# Side-chain requirements of a nanobody designed against the RRP5 S1 domain

The target was an S1 motif domain of the rRNA biogenesis protein RRP5 from Arabidopsis thaliana.

Target sequence: GDMISGRIRRVEPFGLFIDIDQTGMVGLCHISQLSDDRMENVQARYKAGESVRAKILKLDEEKKRISLGMK

Starting nanobody, numbered sequentially along its chain: QVQLVETGGGLVQPGGSLRLSCTASGFTFSDYLMHWVRQAPGKGLEWLSGIVGDEGYPFYADSVKGRFTISRDNAKNTLYLQMNSLQPDDTAVYFCAKEPDDYREEGYGYWGQGTQVTVSS

Folding the sequences together gives this model.
Amino acid sequence: GDMISGRIRRVEPFGLFIDIDQTGMVGLCHISQLSDDRMENVQARYKAGESVRAKILKLDEEKKRISLGMK
Amino acid sequence: QVQLVETGGGLVQPGGSLRLSCTASGFTFSDYLMHWVRQAPGKGLEWLSGIVGDEGYPFYADSVKGRFTISRDNAKNTLYLQMNSLQPDDTAVYFCAKEPDDYREEGYGYWGQGTQVTVSS
């Protein structure tokens, strides 16, 4: 898990899609990886365009899928 | 090549229960977040629940929390939705969805043809 910085591309009830700075890639931070406590309203806590830092949990370069953690 | 087949829908009285199943093929099921979404007549798509692949950690929309339970059996490539305390407002076509491979894509990725759930007296 390397740390990255990025901007929230969009907010969904199940998590955050994050444009990862300087990569052209988008990662997903599932709601389960946003806090140890359950988070009932992700859309109230986060908004598109907000800068965030996250940890890479899993990388699939062939499919360009990146799973992110923000715990 | 991705195939998702929903089953288990039907007609049920208010207060009743149904269990939906979604059989998956064409991808490594345990690697992907899976969702249930629904579309009521004349309405847009409503996300209901999701479950992460390897941990199996579930999430729910407020509208179904406490009534619906998502689960998965990675050995059988099958996703489930147990629906209790069903009400007429739950009438919809229910879809199983696999998250997109490329997160730059918009939407919920791949989904099946759906299964009809009708809650009526």

All structures and binding effects described here were computed rather than measured, and may be mistaken.

## CDR3 and the target strands

The first variant, Y103->V, altered a CDR3 tyrosine that lay against target F17, V26, G27, L28 and R65. The modelled interface deteriorated relative to the starting design, which remained the reference, the best design so far. No reliable binding mode was found, probably because valine was too short to cover this largely nonpolar patch.

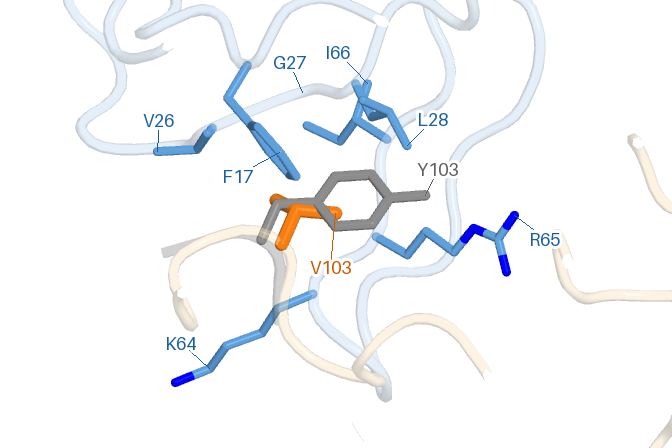
Y103->V, with the old side chain in gray, the new in orange and target residues, including F17, V26, L28 and R65, in blue. Only one of the repeated predictions is pictured each time, with dashes for its possible hydrogen bonds; the description keeps to bonds found in a majority of the models.

In V52->I + E55->D + R104->K, the original valine touched target H30, the arginine touched target V26, and the glutamate had no steady partner. The calculation was essentially indifferent, and the reference was kept. I52 and K104 preserved the old contacts, K104 added hydrogen bonds to target R9 and the backbone of target G24, and binder F59 reached target F14. These conservative exchanges appeared tolerable, but the extra contacts brought no net gain.

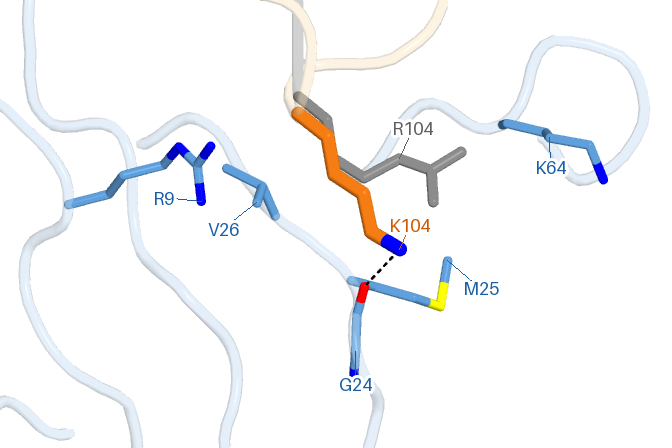
R104->K beside target R9, G24, V26 and K64.

R104->Y placed an aromatic ring where arginine had met target V26. This variant was disfavored by the calculation and could not be placed with confidence. Since lysine had been tolerated, the site may suit a flexible, charged chain better than a rigid ring.

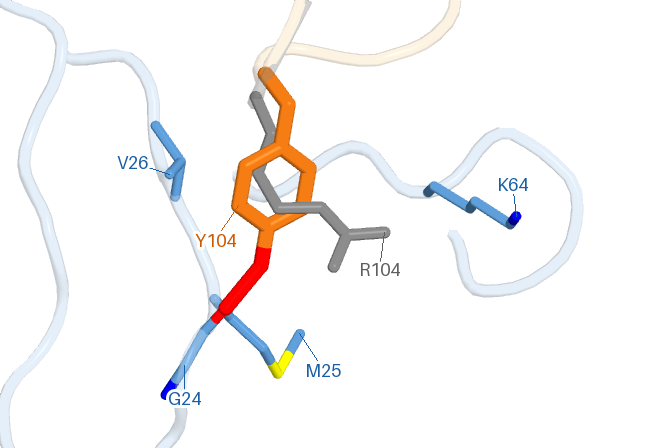
R104->Y near target G24, M25, V26 and K64.

H35->A + P100->N + Y103->K changed a CDR1 histidine resting on target F14, a proline grazing target R65, and the tyrosine on the strand patch. The modelled interface deteriorated, leaving no dependable pose. Lysine seemed a poor match for a nonpolar surface bordered by target R65, although the other mutations could also have contributed.

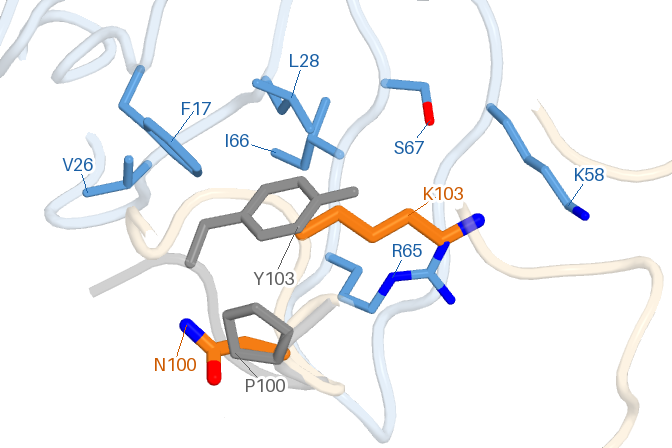
Y103->K and P100->N, laid onto the earlier design's pose, with target F17, V26, L28 and R65.

## CDR1 and CDR2 on the flanks

Y32->D + Y57->H + F59->N replaced three aromatic residues: Y32 of CDR1 lay on target R65, while in CDR2 Y57 met target S32 and F59 met target H30 and I31. The modelled interface improved, and this variant became the reference. D32 formed a salt bridge with target R65, H57 stayed on target S32, and N59 hydrogen-bonded to the backbone of target P13.

Elsewhere, binder L33 gained contact with target F14 and binder E99 settled against target R65, although binder K98 now lay near that same positive charge. The backbone hydrogen bonds of binder D31 and E105 were lost. The new polar pairings plausibly outweighed these costs, but no single mutation could be credited.

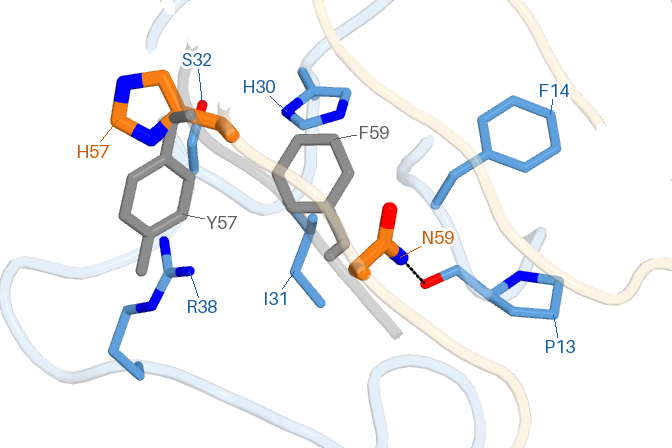
F59->N and Y57->H with target P13, F14, H30, I31 and S32.

## CDR3, the basic patches and target F14

D101->Q + Y103->V + E106->Q combined the earlier valine mutation with two acid-to-amide changes. D101 had touched target K63 and formed a salt bridge with target R65, and E106 had paired with target R9 and R10. The calculation strongly disfavored the variant and gave no trustworthy complex. Neutralizing the acids probably compounded the loss of the ring.

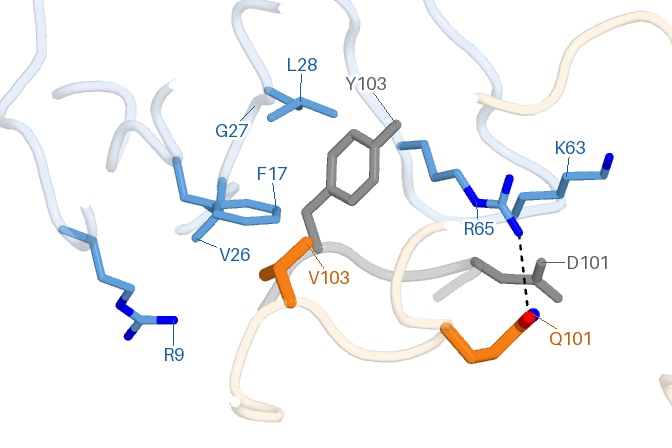
Y103->V and D101->Q with target F17, V26, L28, K63 and R65.

Y108->F removed only the hydroxyl from a CDR3 tyrosine lying against target F14. The modelled interface deteriorated, and the binder's placement became uncertain. The ring contact did not explain this, since phenylalanine could in principle have preserved it; the hydroxyl may have helped to organize the loop or its polar surroundings.

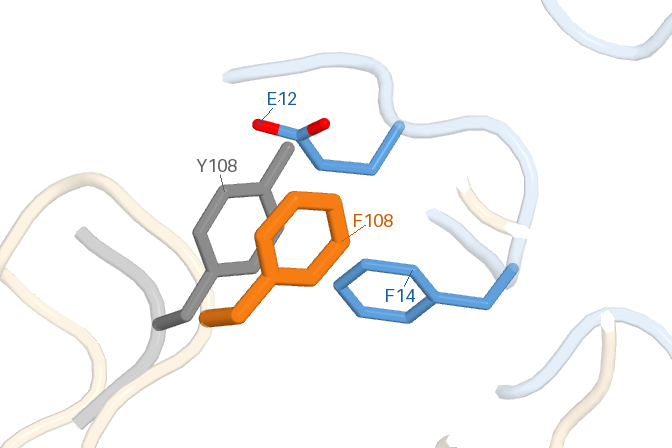
Y108->F beside target E12 and F14.

P100->R + D101->G + Y108->F repeated that change while replacing two partners of target R65, which P100 held through its backbone and D101 through its charge. A large deterioration followed, with no credible pose. Trading an acid for a nearby base probably set the loop against the positive target surface, and losing proline while gaining glycine may have loosened it.

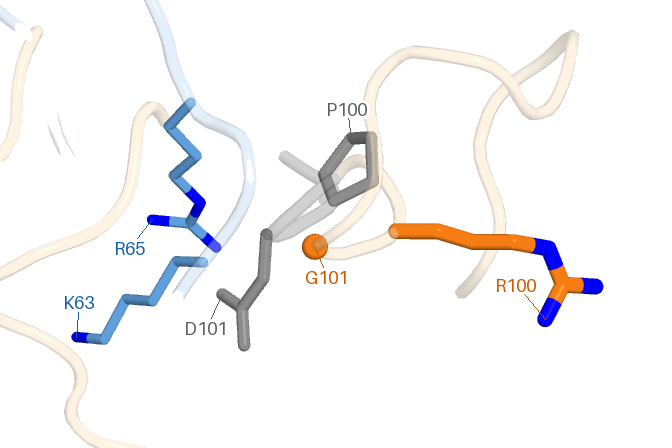
D101->G and P100->R near target K63 and R65.

D101->K, made alone, reversed the charge of the residue facing target K63 and R65. It was strongly disfavored by the calculation. No reliable contacts could be assigned, but the likely cause was the replacement of a salt bridge by repulsion.

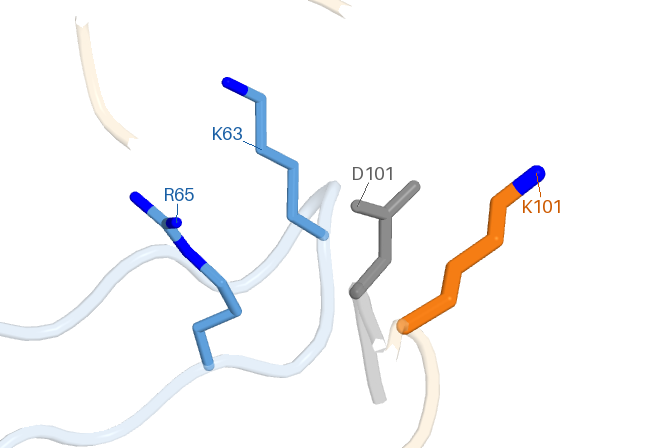
D101->K near target K63 and R65.

D31->P + D101->E + R104->H lengthened that same acid without changing its charge. Binder D31 had only brushed target R65, while R104 had touched target V26, bonded through its backbone to target R9 and lain near target K64. The modelled interface deteriorated sharply, and no arrangement was convincing. The reach of aspartate may matter at position 101, though proline in CDR1 or a ring at 104 could equally have been responsible.

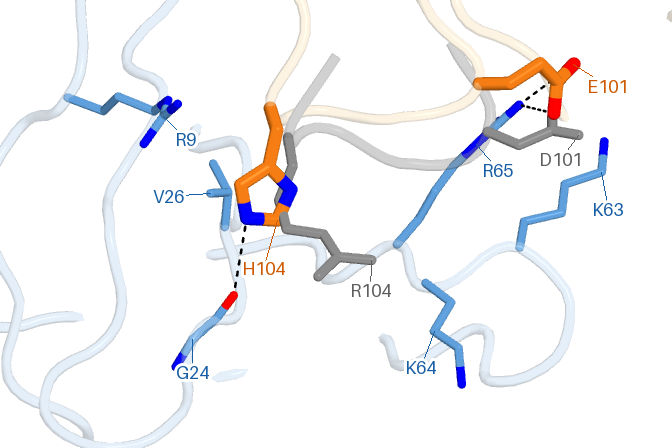
R104->H and D101->E with target R9, V26, K63, K64 and R65.

## CDR2 around target H30

V52->T + D54->E + E55->D put a hydroxyl into the residue touching target H30 and exchanged two acids that lacked steady contacts. The calculation favored this variant, which was carried forward as the reference. T52 remained against target H30, E54 formed a salt bridge with target K58, and binder D31 gained one with target K63. The longer reach of glutamate and a more polar neighbor for the histidine were both plausible benefits, but they were not tested separately.

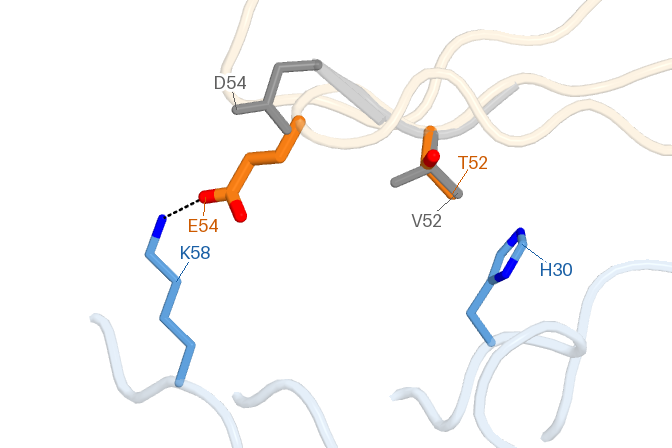
V52->T and D54->E with target H30 and K58.

## The middle of CDR3

R104->K was next made alone, at a residue that rested on target V26 close to the like charge of target K64. The modelled interface was about as good as before, so the reference retained arginine. Lysine kept the V26 contact without the close approach to K64, suggesting that either long, basic side chain would serve.

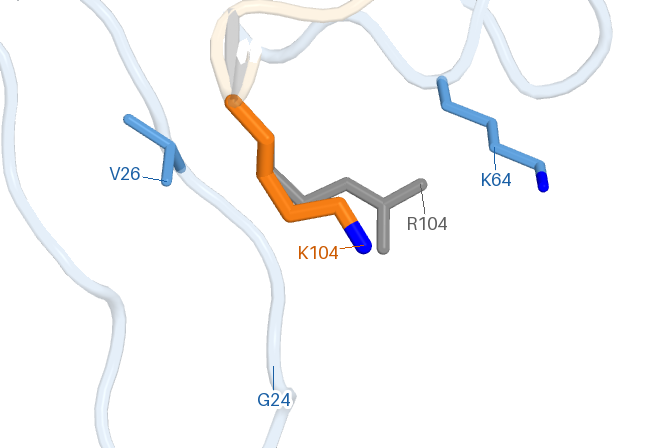
R104->K with target G24, V26 and K64.

D101->I + D102->W + E106->W exchanged three acids for hydrophobic residues. D101 had engaged target K63 and R65, D102 had touched target K64, and E106 had paired with target R9 and R10. The variant was heavily disfavored and had no well-defined pose. Nonpolar bulk apparently could not substitute for charge pairing on this basic surface.

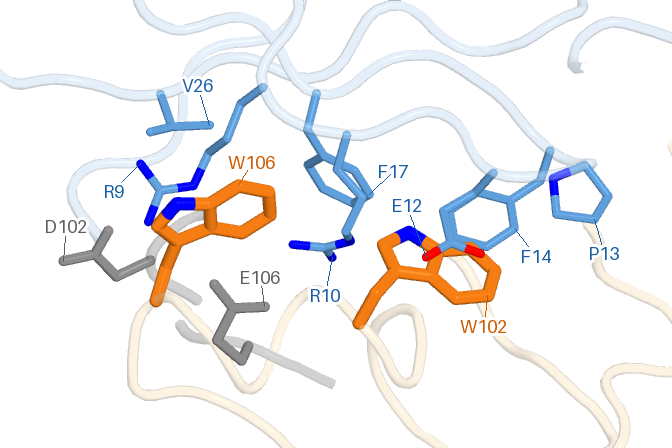
E106->W and D102->W, laid onto the earlier design's pose, with target R9, R10, F14, F17 and V26.

E105->G removed a side chain from a residue in only marginal contact with target R10. The modelled interface deteriorated greatly. The contacts offered no explanation: G105 still grazed R10, and binder R104 even regained its backbone hydrogen bond to target R9. Glycine may have made the loop too flexible, or the lost charge may have acted at longer range.

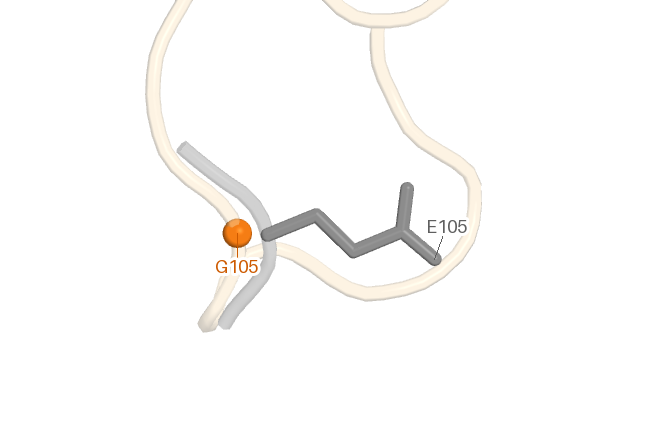
E105->G, with no target residue close enough to be drawn.

## The surface around target F14 and H30

T52->I + R104->K + Y108->F altered residues touching target H30, V26 and F14, respectively. The calculation disfavored the combination by a wide margin and could not settle on a complex. Isoleucine and lysine had been tolerated earlier, so suspicion fell on Y108->F, perhaps aggravated by the loss of the threonine hydroxyl.

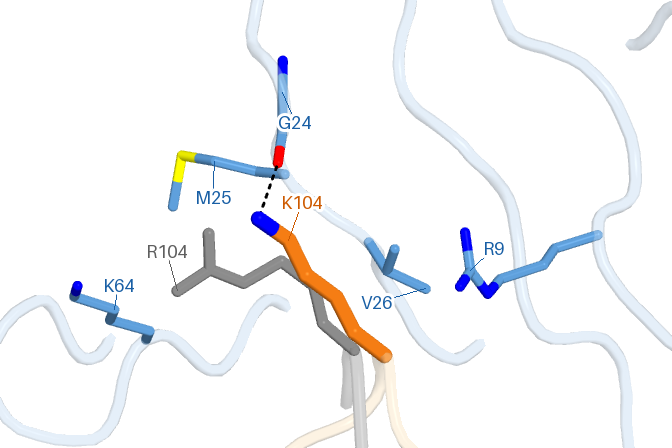
R104->K among target R9, G24, M25, V26 and K64.

T52->V + E99->H + Y108->F again changed the partners of target H30 and F14, together with a glutamate that lay along target R65 in a salt bridge. Here too the deterioration was large and the pose unreliable. Loss of that charge pair probably added to the cost already seen at position 108.

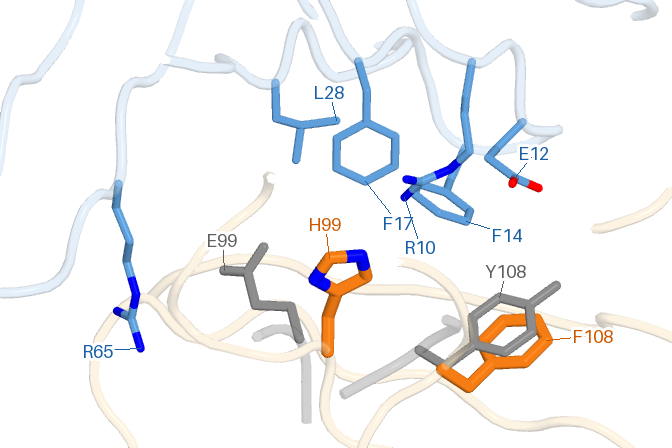
E99->H and Y108->F with target R10, F14, F17 and R65.

H35->Y + N59->W + R104->L replaced the histidine on target F14, the arginine on target V26, and the asparagine that bonded to the target P13 backbone while touching target F14 and I31. This variant was strongly disfavored. Y35 and L104 kept the old nonpolar contacts, whereas W59 lay on target H30 and I31 without the hydrogen bond. CDR3 gained contacts with target F17 and R10, but binder H57, E99 and D101 lost their packing against target S32, R65 and K63. The larger rings may have shifted the binder out of a better fit.

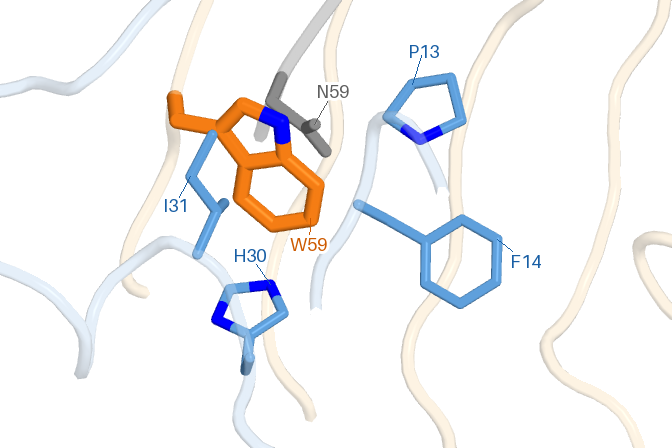
N59->W with target P13, F14, H30 and I31.

H57->Y restored the starting residue at a CDR2 position touching target S32. The modelled interface improved, making this variant the reference. Y57 reached target H30 as well as S32, presumably because its larger ring spanned more of the surface. This suggested that the earlier variant containing Y57->H had been favored in spite of that mutation.

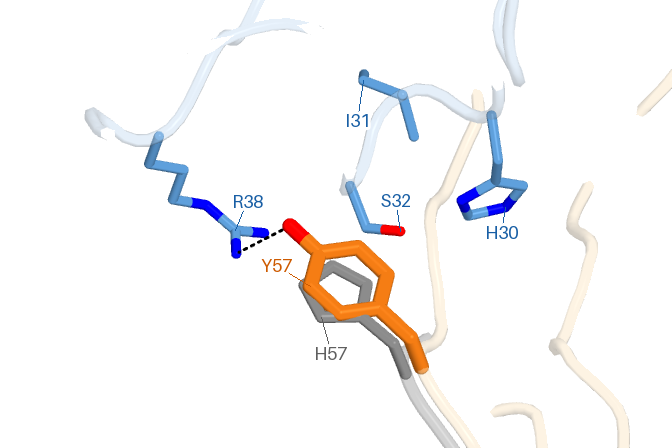
H57->Y with target H30, I31, S32 and R38.

P58->K + E99->H + Y108->F changed a CDR2 proline with no steady contact, the glutamate paired with target R65, and the tyrosine on target F14. The variant was disfavored by the calculation. The new lysine found no partner, F108 stayed on target F14, and H99 now hydrogen-bonded to target R10 and touched target F17. Binder R104 and E106 gained contacts with target R9 and R10, but N59 lost target F14, and P100 and D101 lost their backbone hydrogen bonds to target R65. The gains apparently did not compensate for the looser predicted hold on R65.

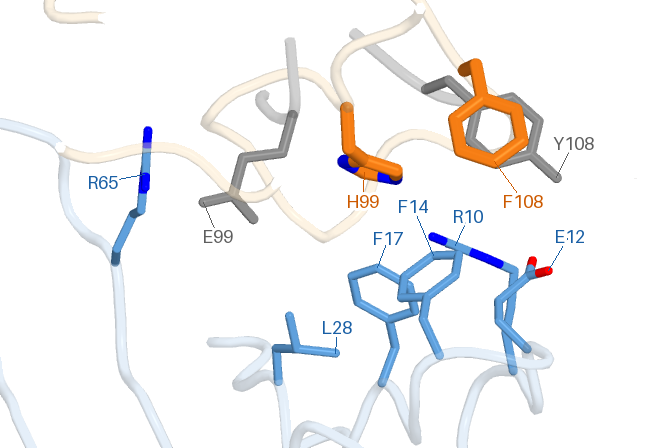
E99->H and Y108->F among target R10, E12, F14, F17, L28 and R65.

## The interface as a whole

The best design was the reference obtained with H57->Y, which differed from the start by Y32->D + V52->T + D54->E + E55->D + F59->N. It was strongly favored over the starting nanobody, and its interface was predicted with confidence, although the salt bridge from E54 to target K58 did not persist in this model.

Final sequence: QVQLVETGGGLVQPGGSLRLSCTASGFTFSDDLMHWVRQAPGKGLEWLSGITGEDGYPNYADSVKGRFTISRDNAKNTLYLQMNSLQPDDTAVYFCAKEPDDYREEGYGYWGQGTQVTVSS

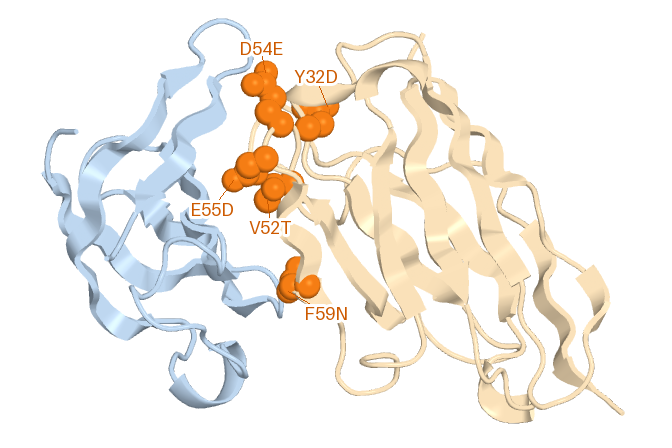
The final complex, with the target in pale blue, the binder in pale orange and side chains differing from the start as orange spheres.

The predictions favored a binder that covered the target's nonpolar patches with rings and met its basic residues with acids. Binder Y103 lay across the strands at target F17, V26 and L28, while binder L33, H35, W47 and Y108 surrounded target F14. Binder D31, D32, E99 and D101 engaged target K63 and R65, and E106 paired with target R9 and R10. In CDR2, the preferred combination was tyrosine at 57 with small polar residues at 52 and 59, the latter two supported only by combined mutations. Position 104 accepted arginine or lysine.

The clearest changes to avoid, each disfavored on its own, were shrinking Y103 to valine, reversing the charge of D101, placing tyrosine at 104, reducing E105 to glycine and removing the hydroxyl of Y108. The combined variants also argued against neutral or bulky hydrophobic replacements for the CDR3 acids, favoring a loop that kept both its negative charges and its tyrosines.